A lysine on a short loop between glutamate-rich strands is the most distinctive residue of this site on the target, a lipoyl-binding domain-containing protein from Actinomycetes. The binder is an antibody Fv that covers the loop and the neighbouring strands. The structures and all changes in binding described here are computed predictions, not measurements.

Target sequence: MADFVIRIPRVSVAVSEAELVELLVESGQHVEEGTPIYVVATEKAEQEVEAGASGTVQWTAAAGGTYDIGVQIGVITS

Starting design: VH: QVQLVQSGAEVKKPGASVKVSCKASGYTSNKYVMHWVRQAPGQGLEWMGRIYPSVNIIKYAPRLQDRVTMTRDTSTSTVYMELSSLRSEDTAVYYCARREYIQRDKEYWGQGTTVTVSS VL: DVVMTQSPLSLPVTLGQPASISCKSSQSLLNTFGKNMLNWFQQRPGQSPRRLIYEGSKRSSGVPDRFSGSGSGTDFTLKISRVEAEDVGVYYCMQTFEFPYTFGQGTRLEIK

In silico complex, binder last:
């Protein structure tokens, strides 16, 4: 068992939320650790966020929304 | 092989608008970011903004945000950049640059589109 | 805006010798993910720019291993271990740490 919970990261120190700009892989897709899997942005910056583990991605949030840091947006299951 | 082909050179008068197209040919992912970068004669590079075509999410450089519009047609794999209220300092070569996210060491540049603004 | 300052602006080099280009940013480019958001581009005469280095030190696909990037935070270096004739052109650093993205002024590399 190895579930890696995908959560909205802190993009900058002062900002408590981020826009989920794009999901770069589909639910059900296998990824290797280090693969970019989504993009988050604030008014000042954006970041391609890499998979923290290898496994199959399942998304629980949609692109285009704004979410607080720490909100779960998916899981990687190995 | 992936190639970005931009529309041809344009000569415009001050106050006009120009719309430059950038079309992908060859086999490509539909998950990418398109940047627009311009280069005035004998000068360096200036970032104009970027678009995520699949979700239509756009960021413009603040210096240009009142005059630039980026759009896309996903069915033809084409992105457009339109610059309005043209001035002589907008004379430049305009480049589109595509970065694919799944293989982010892959990047493609268009050949450039020369826009000349003269009275 | 983040200001990117390159030195030297003109760099004559003898074929086969090393070259080094400096890029300094007005603020740290190290993001909350531990990545240095600094890129190097090459523009050969009459051509579109080409990314050589991303994330400070990672070489893009197809870029010869004689090109290397190093540095962190505010100070970055592009090195060419042995300059070849095809390396003639202008080299730019670019930060992607925060909007708007900005380039250095460019360094013109010539064979002397």
């Amino acid at each position: 068992m190895a579930d890696f919970v995908i959560r909205i990261p802190r993009v900058s120190v002062a900002v408590s939320e981020a826009e989920l700009v794009e999901l770069l892989v589909e639910s059900g897709q296998h990824v290797e650790e280090g693969t970019p899997i989504y993009v988050v942005a604030t008014e000042k910056a954006e970041q391609e966020v890499e998979a923290g583990a290898s496994g199959t991605v399942q998304w629980t949030a949609a692109a285009g929304g704004t979410y607080d840091i720490g909100v779960q947006i998916g899981v990687i299951t190995s | 092989q992936v190639q970005l082909v931009q529309s041809g050179a344009e000569v415009k008068k001050p106050g006009a608008s120009v719309k430059v197209s950038c079309k992908a040919s060859g086999y490509t992912s539909n998950k990418y970011v398109m940047h627009w970068v311009r280069q005035a004669p004998g000068q360096g590079l200036e970032w104009m903004g970027r678009i995520y075509p699949s979700v239509n999410i756009i960021k413009y450089a603040p210096r240009l945000q009142d005059r630039v519009t980026m759009t896309r047609d996903t069915s033809t794999s084409t992105v457009y950049m339109e610059l309005s209220s043209l001035r002589s300092e907008d004379t430049a070569v305009y480049y589109c640059a595509r970065r694919e996210y799944i293989q982010r060491d892959k990047e493609y540049w268009g050949q450039g589109t020369t826009v000349t603004v003269s009275s | 805006d983040v200001v990117m300052t390159q030195s030297p602006l003109s760099l004559p080099v003898t074929l086969g010798q090393p070259a080094s280009i400096s890029c300094k940013s007005s603020q740290s480019l190290l993001n909350t993910f531990g990545k240095n958001m600094l890129n190097w581009f090459q523009q050969r005469p009459g051509q579109s720019p080409r990314r050589l280095i991303y994330e400070g030190s990672k070489r893009s696909s197809g870029v010869p291993d004689r090109f290397s990037g190093s540095g962190s935070g505010t100070d970055f270096t592009l090195k060419i271990s042995r300059v070849e004739a095809e390396d003639v052109g202008v080299y730019y650093c670019m930060q992607t740490f925060e909007f708007p993205y900005t380039f250095g002024q460019g360094t013109r590399l010539e064979i002397k």

Binder residues carry the prefix HC (heavy chain) or LC (light chain), and residues without a prefix belong to the target. Numbering runs sequentially along each chain and follows no antibody scheme. Each step makes a substitution in the parent, the best design up to that point, and is compared with it.

## Step 1: LC N31L

LC N31, in CDR-L1, hydrogen bonds to Q47. With leucine in its place, predicted binding is greatly reduced, and the starting design remains the parent. The variant cannot be placed on the target with confidence, so its contacts are unknown. Leucine is similar in size but cannot hydrogen bond through its side chain, which suggests that polarity matters here.

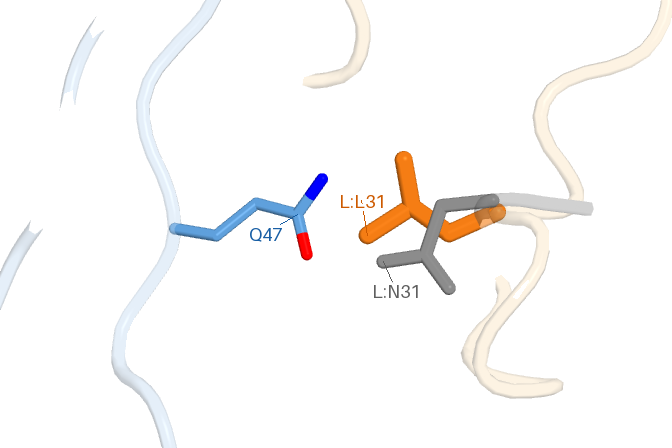
LC N31L beside Q47, with the old side chain in gray, the new one in orange and the target in blue. These views use one predicted model apiece and draw its polar contacts as dashes; the text follows the consensus of the predictions, so the two can differ.

## Step 2: HC R104Q

Glutamine replaces HC R104, a CDR-H3 residue that rests against P36 and forms salt bridges with E48 and E50. Predicted binding is improved, and the variant becomes the parent. The glutamine makes no persistent target contact, while HC Y101 gains a hydrogen bond to E48. The contacts do not readily explain a gain that comes with losing salt bridges, though a smaller, neutral residue may let the loop settle more easily.

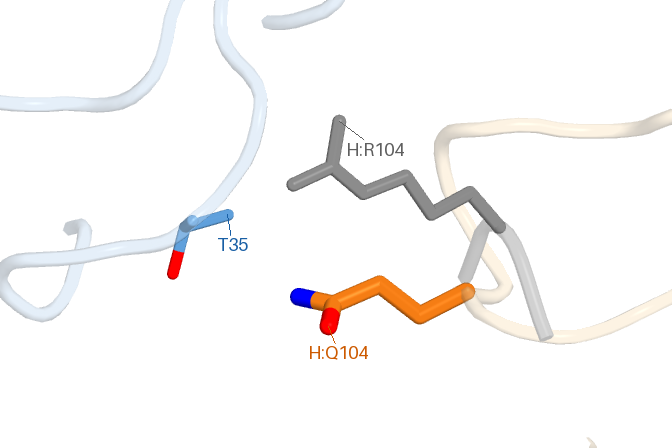
HC R104Q near T35, with the old binder superimposed on the new pose.

## Step 3: HC Y52L

HC Y52 in CDR-H2 lies against V21, V39 and E46 and hydrogen bonds to E46. Changing it to leucine leaves predicted binding essentially unchanged, so the tyrosine stays. Leucine only grazes V21 and E22, and the hydrogen bonds from LC Y101 to E46 and HC Y101 to E48 disappear. New contacts may compensate: HC K31 pairs with E22, HC Y101 meets V39, and HC Q104 reaches P36.

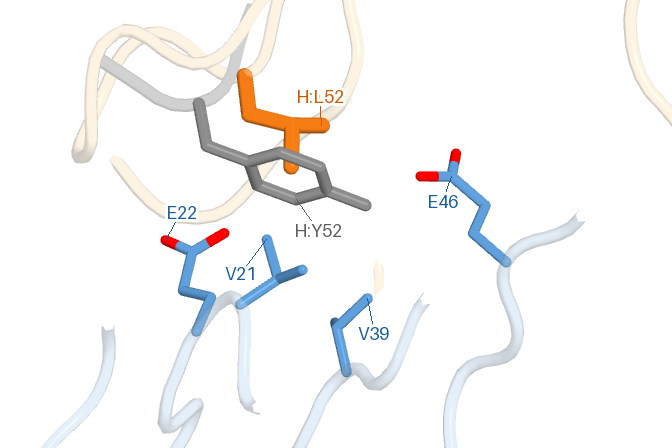
HC Y52L with V21, E22, V39 and E46.

## Step 4: HC K59N

This substitution shortens a CDR-H2 lysine that forms a salt bridge with E43 and hydrogen bonds to its backbone. Predicted binding is sharply reduced, and the parent is kept. Asparagine makes only glancing contact with T42 and E43, and both HC Y52 and LC F99 lose their packing against E46. The reach and charge of lysine probably help hold this acidic loop in position.

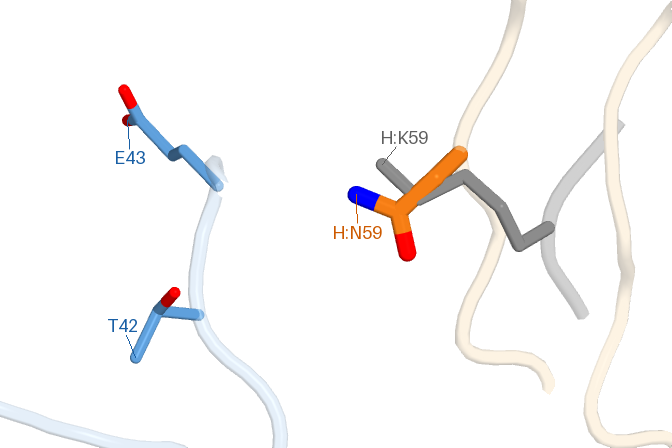
HC K59N beside T42 and E43.

## Step 5: HC V55Y

HC V55 in CDR-H2, which only brushes V21, E22 and A63, is enlarged to tyrosine. Predicted binding is about the same, and the substitution is not carried forward. The ring lies against A63 and G64, while HC Y101 trades its hydrogen bond to E48 for contact with V39. Extra packing at this edge of the site seems to add little.

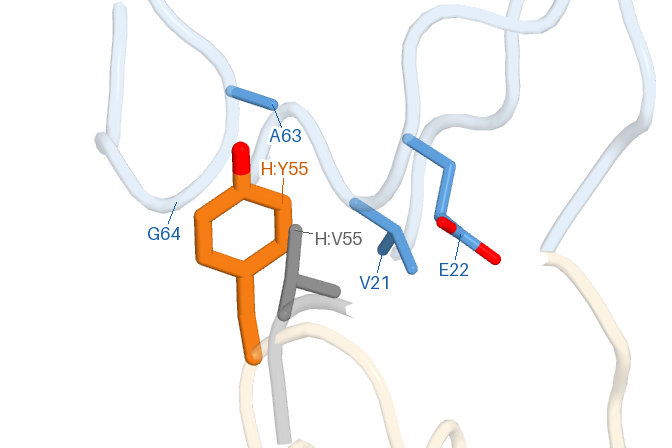
HC V55Y with V21, E22, A63 and G64.

## Step 6: LC F99R

LC F99 in CDR-L3 lies along K44, A45 and E46, and its backbone hydrogen bonds to that of K44. With arginine here, predicted binding is greatly reduced, so phenylalanine is retained. Arginine keeps the K44 and A45 contacts, bonds to the backbone of T42 and E43, and forms a salt bridge with E46. However, HC Y52 loses its hydrogen bond to E46, and HC K59 its bond to the E43 backbone. Arginine may be competing for groups that the heavy chain already satisfies, while failing to replace the ring's packing.

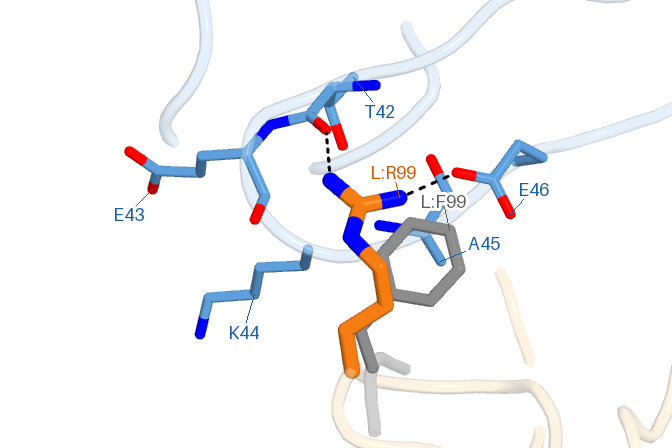
LC F99R with T42, E43, K44, A45 and E46.

## Step 7: LC F99E

Glutamate next replaces the ring that covers K44, A45 and E46. Predicted binding is reduced, and the parent stands. The backbone bond and packing with K44 survive, but packing with A45 and E46 does not, and HC K59 lets go of E43. Loss of the ring is a likely cause, and an added negative charge may also disturb the pairing at E43.

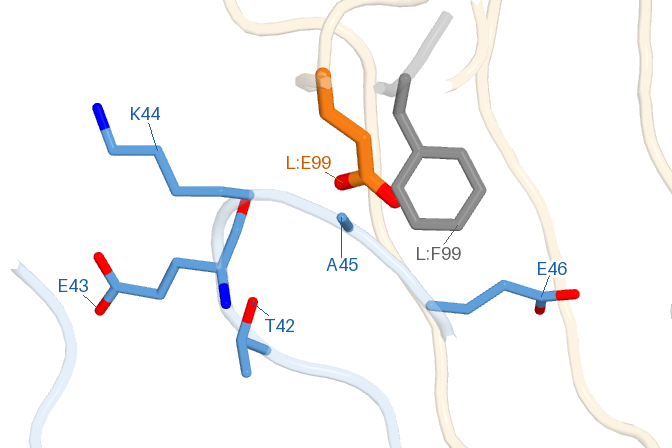
LC F99E beside the target segment from T42 to E46.

## Step 8: LC F99S

LC F99 is cut down to serine, removing the ring that spans K44 to E46. The result is a large reduction in predicted binding, and the variant is set aside. Serine holds only K44, while HC Y52 stops packing against E46 and HC I57 against V21. A small side chain probably leaves a gap whose effects spread to the heavy chain.

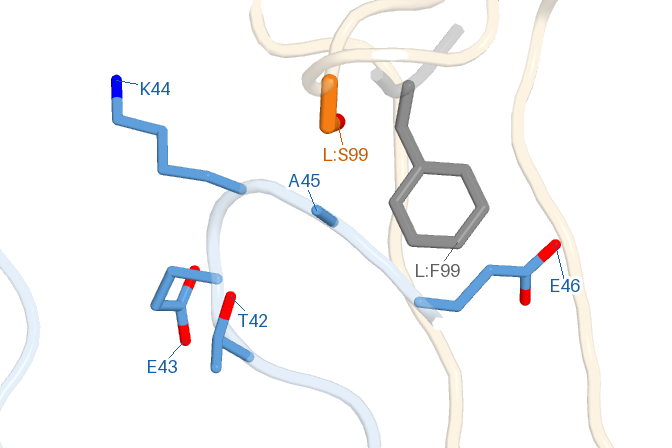
LC F99S with target residues T42 through E46.

## Step 9: LC F99L

Leucine offers a hydrophobic but nonaromatic replacement for the ring against K44, A45 and E46. Predicted binding is strongly reduced, and the parent keeps phenylalanine. Leucine retains the K44 contacts alone, and HC K59 loses its bond to the E43 backbone. Hydrophobicity by itself appears insufficient, perhaps because a branched side chain lacks the broad, flat face of a ring.

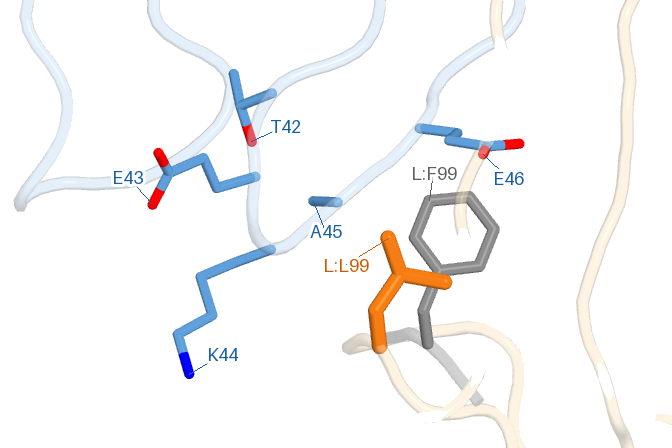
LC F99L alongside T42, E43, K44, A45 and E46.

## Step 10: LC F99I

Isoleucine, which branches closer to the backbone, takes the place of LC F99 over K44 to E46. Predicted binding is reduced, and the substitution is dropped. Again only the K44 contacts persist, and HC K59 loses its backbone bond to E43, although HC V55 gains packing with V21, A63 and G64. Every replacement so far gives up packing against E46, a plausible shared cause. The contacts do not clearly explain why isoleucine and glutamate cost less than the others.

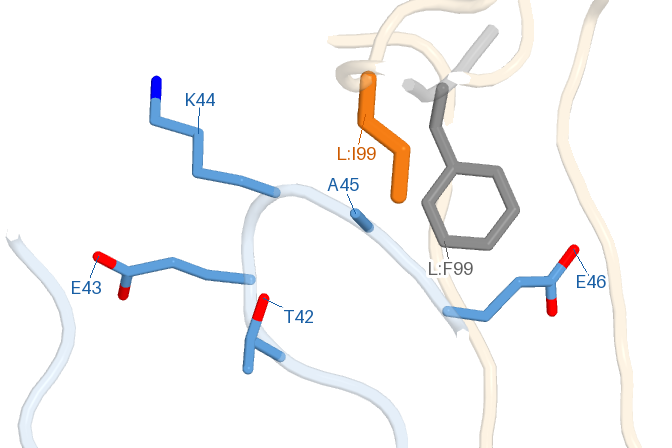
LC F99I next to the stretch from T42 to E46.

## Step 11: HC K31R

HC K31 in CDR-H1 touches E22, hydrogen bonds to the L23 backbone and forms a salt bridge with E26. Exchanging it for arginine leaves predicted binding effectively unchanged, and lysine is kept. Arginine preserves the L23 and E26 interactions but not the E22 packing, and LC Y101 loses its bond to E46. Either long, basic side chain seems able to serve here.

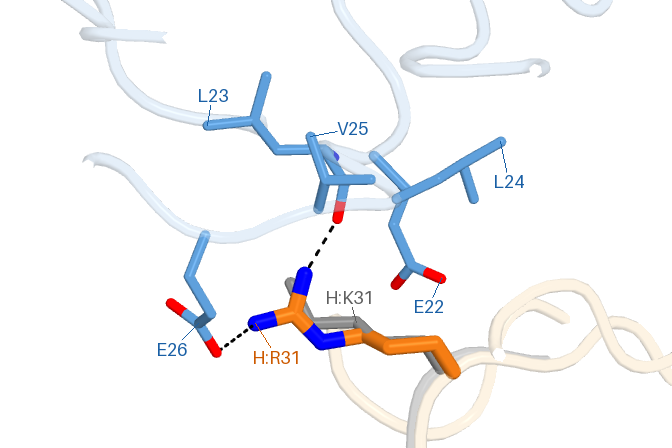
HC K31R with E22, L23, L24, V25 and E26.

## Step 12: HC Y101L

HC Y101 in CDR-H3 sits against L24 and E48 and hydrogen bonds to E48. With leucine at this position, predicted binding is improved, and the parent now carries HC Y101L/R104Q. Leucine contacts E22, L24, V39 and E48. Nearby, HC Q104 meets P36, HC K31 switches from packing to a salt bridge with E22, and HC S54 loses its bond to E22. A compact aliphatic side chain probably fits the nonpolar patch of L24 and V39 better than tyrosine does.

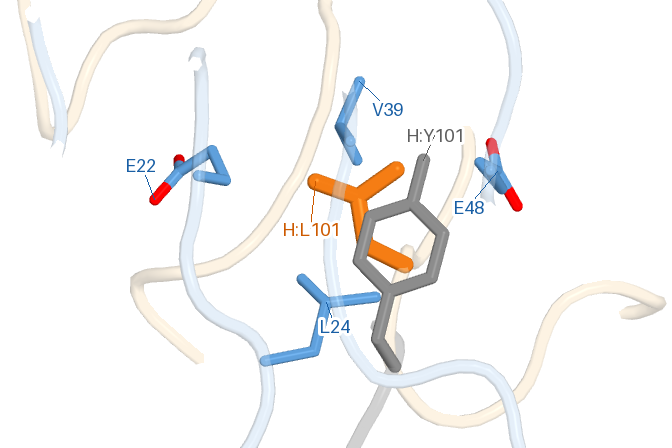
HC Y101L with E22, L24, V39 and E48.

## Step 13: HC E100D

HC E100, a CDR-H3 residue with no lasting target contact, is shortened to aspartate. Predicted binding is practically unchanged, and glutamate remains. Aspartate does not engage the target either, so the result is consistent with a conservative change that preserves charge outside the contact surface.

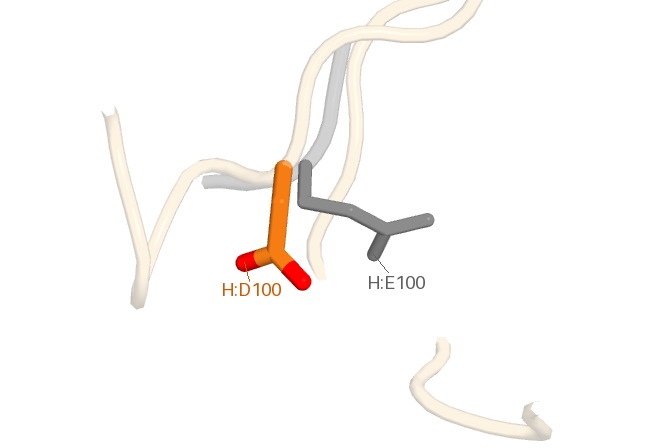
HC E100D, with no target residue near enough to be drawn.

## Step 14: LC F99L

Leucine again replaces the ring over K44, A45 and E46, this time in the parent containing HC L101. Predicted binding is reduced, and the variant is not adopted. As in step 9, leucine holds only K44, and HC K59 loses its bond to the E43 backbone. The penalty is smaller here, but its recurrence suggests that the preference for phenylalanine holds in both backgrounds.

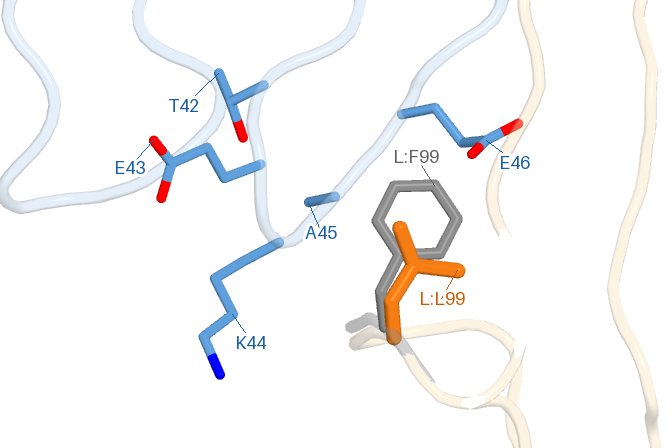
LC F99L with the target segment T42 to E46.

## Step 15: HC R99L

HC R99 in CDR-H3 forms a salt bridge with E48. When it becomes leucine, predicted binding is reduced, so arginine stays. Leucine has no stable contact with the target, and the contacts of HC K31, HC S54 and HC V55 around E22 rearrange. With HC R104 already replaced, HC R99 may be particularly useful as the countercharge to E48.

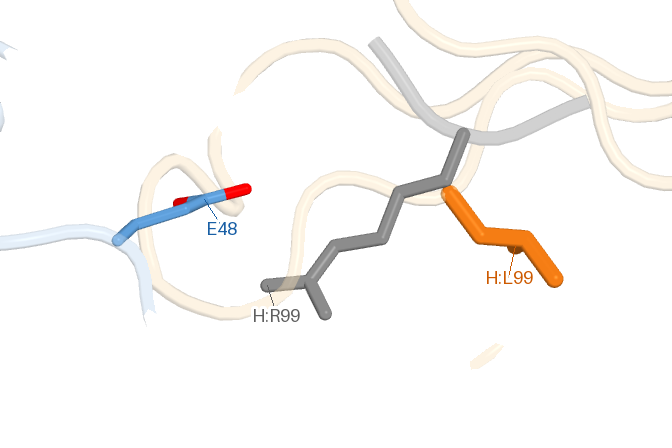
HC R99L beside E48.

## Step 16: LC F33T

Threonine replaces LC F33, a CDR-L1 residue that rests against P9, Q47 and V49. Predicted binding is roughly unchanged, and the parent is retained. Threonine only skims Q47. LC T32 takes over the hydrogen bond to Q47 from LC N31 and loses its own to the V11 backbone. This ring appears more dispensable than that of LC F99, possibly because the loop can adjust and still give Q47 a polar partner.

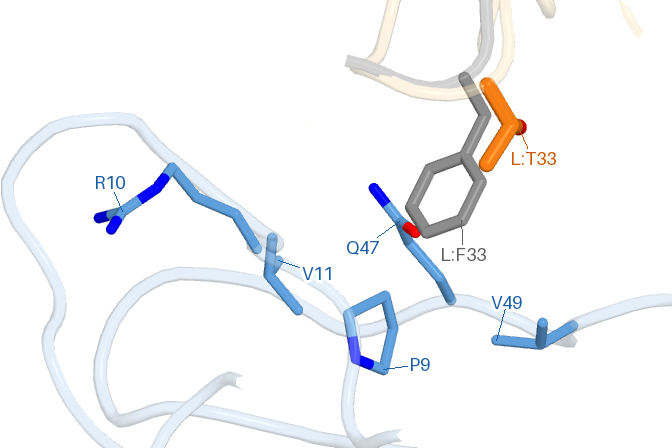
LC F33T with P9, R10, V11, Q47 and V49.

## Step 17: HC I57N

HC I57 in CDR-H2, in contact with E19 and V21, is changed to asparagine. Predicted binding is improved, and the substitution is carried forward. Asparagine stays against V21 and hydrogen bonds to E19, while HC K31 gains contact with L24. An amide likely suits this mixed surface because it offers the carboxylate a donor while still covering the valine.

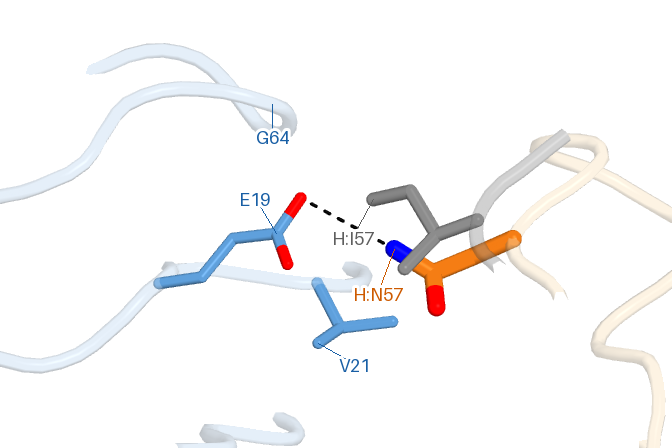
HC I57N with E19, V21 and G64.

## The resulting design

The best design of the series carries HC I57N/Y101L/R104Q and the original light chain. Its predicted binding is greatly improved over the start, and its interface is modelled with confidence. In this complex, HC Q104 touches P36 and hydrogen bonds to E48, and HC L101 lies against L24 and E48.

Final design: VH: QVQLVQSGAEVKKPGASVKVSCKASGYTSNKYVMHWVRQAPGQGLEWMGRIYPSVNNIKYAPRLQDRVTMTRDTSTSTVYMELSSLRSEDTAVYYCARRELIQQDKEYWGQGTTVTVSS VL: DVVMTQSPLSLPVTLGQPASISCKSSQSLLNTFGKNMLNWFQQRPGQSPRRLIYEGSKRSSGVPDRFSGSGSGTDFTLKISRVEAEDVGVYYCMQTFEFPYTFGQGTRLEIK

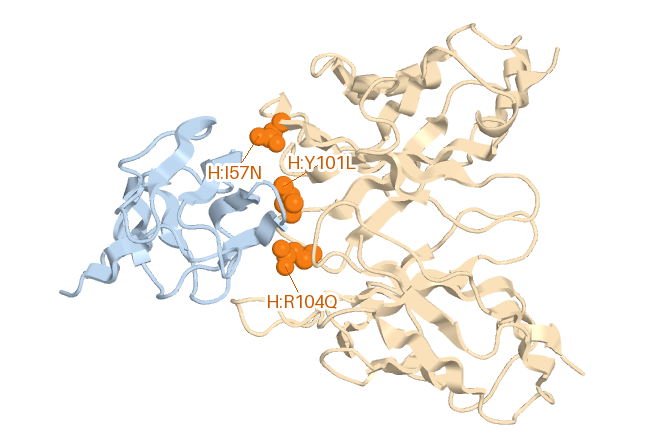
The whole final complex, with the target in pale blue, the binder in pale orange and the side chains of HC I57N/Y101L/R104Q as orange spheres.

## What the target asks of a binder

The predictions favor a close fit around the target segment from E43 to E48. Phenylalanine at LC 99 covers K44, A45 and E46 and outperforms every replacement tried, although no other aromatic residue is tested. Lysine at HC 59 reaches E43, arginine at HC 99 balances E48, and asparagine at LC 31 gives Q47 a polar partner. HC R50 and LC Y101 also bond to E46, but neither is varied.

Around this core, the predictions prefer moderately sized side chains that match the local surface: leucine at HC 101 against L24, asparagine at HC 57 between E19 and V21, and neutral glutamine at HC 104. The individual substitutions tried at HC 31, HC 52, HC 55, HC 100 and LC 33 are tolerated without predicted gain.

The changes to avoid are removing the ring at LC 99, placing leucine at LC 31, and exchanging the basic residues at HC 59 or HC 99 for shorter, neutral ones. Although the site is acidic, arginine is disfavored at both HC 104 and LC 99 despite forming salt bridges. The predictions favor positive charge only at particular positions, above all HC 59 and HC 99.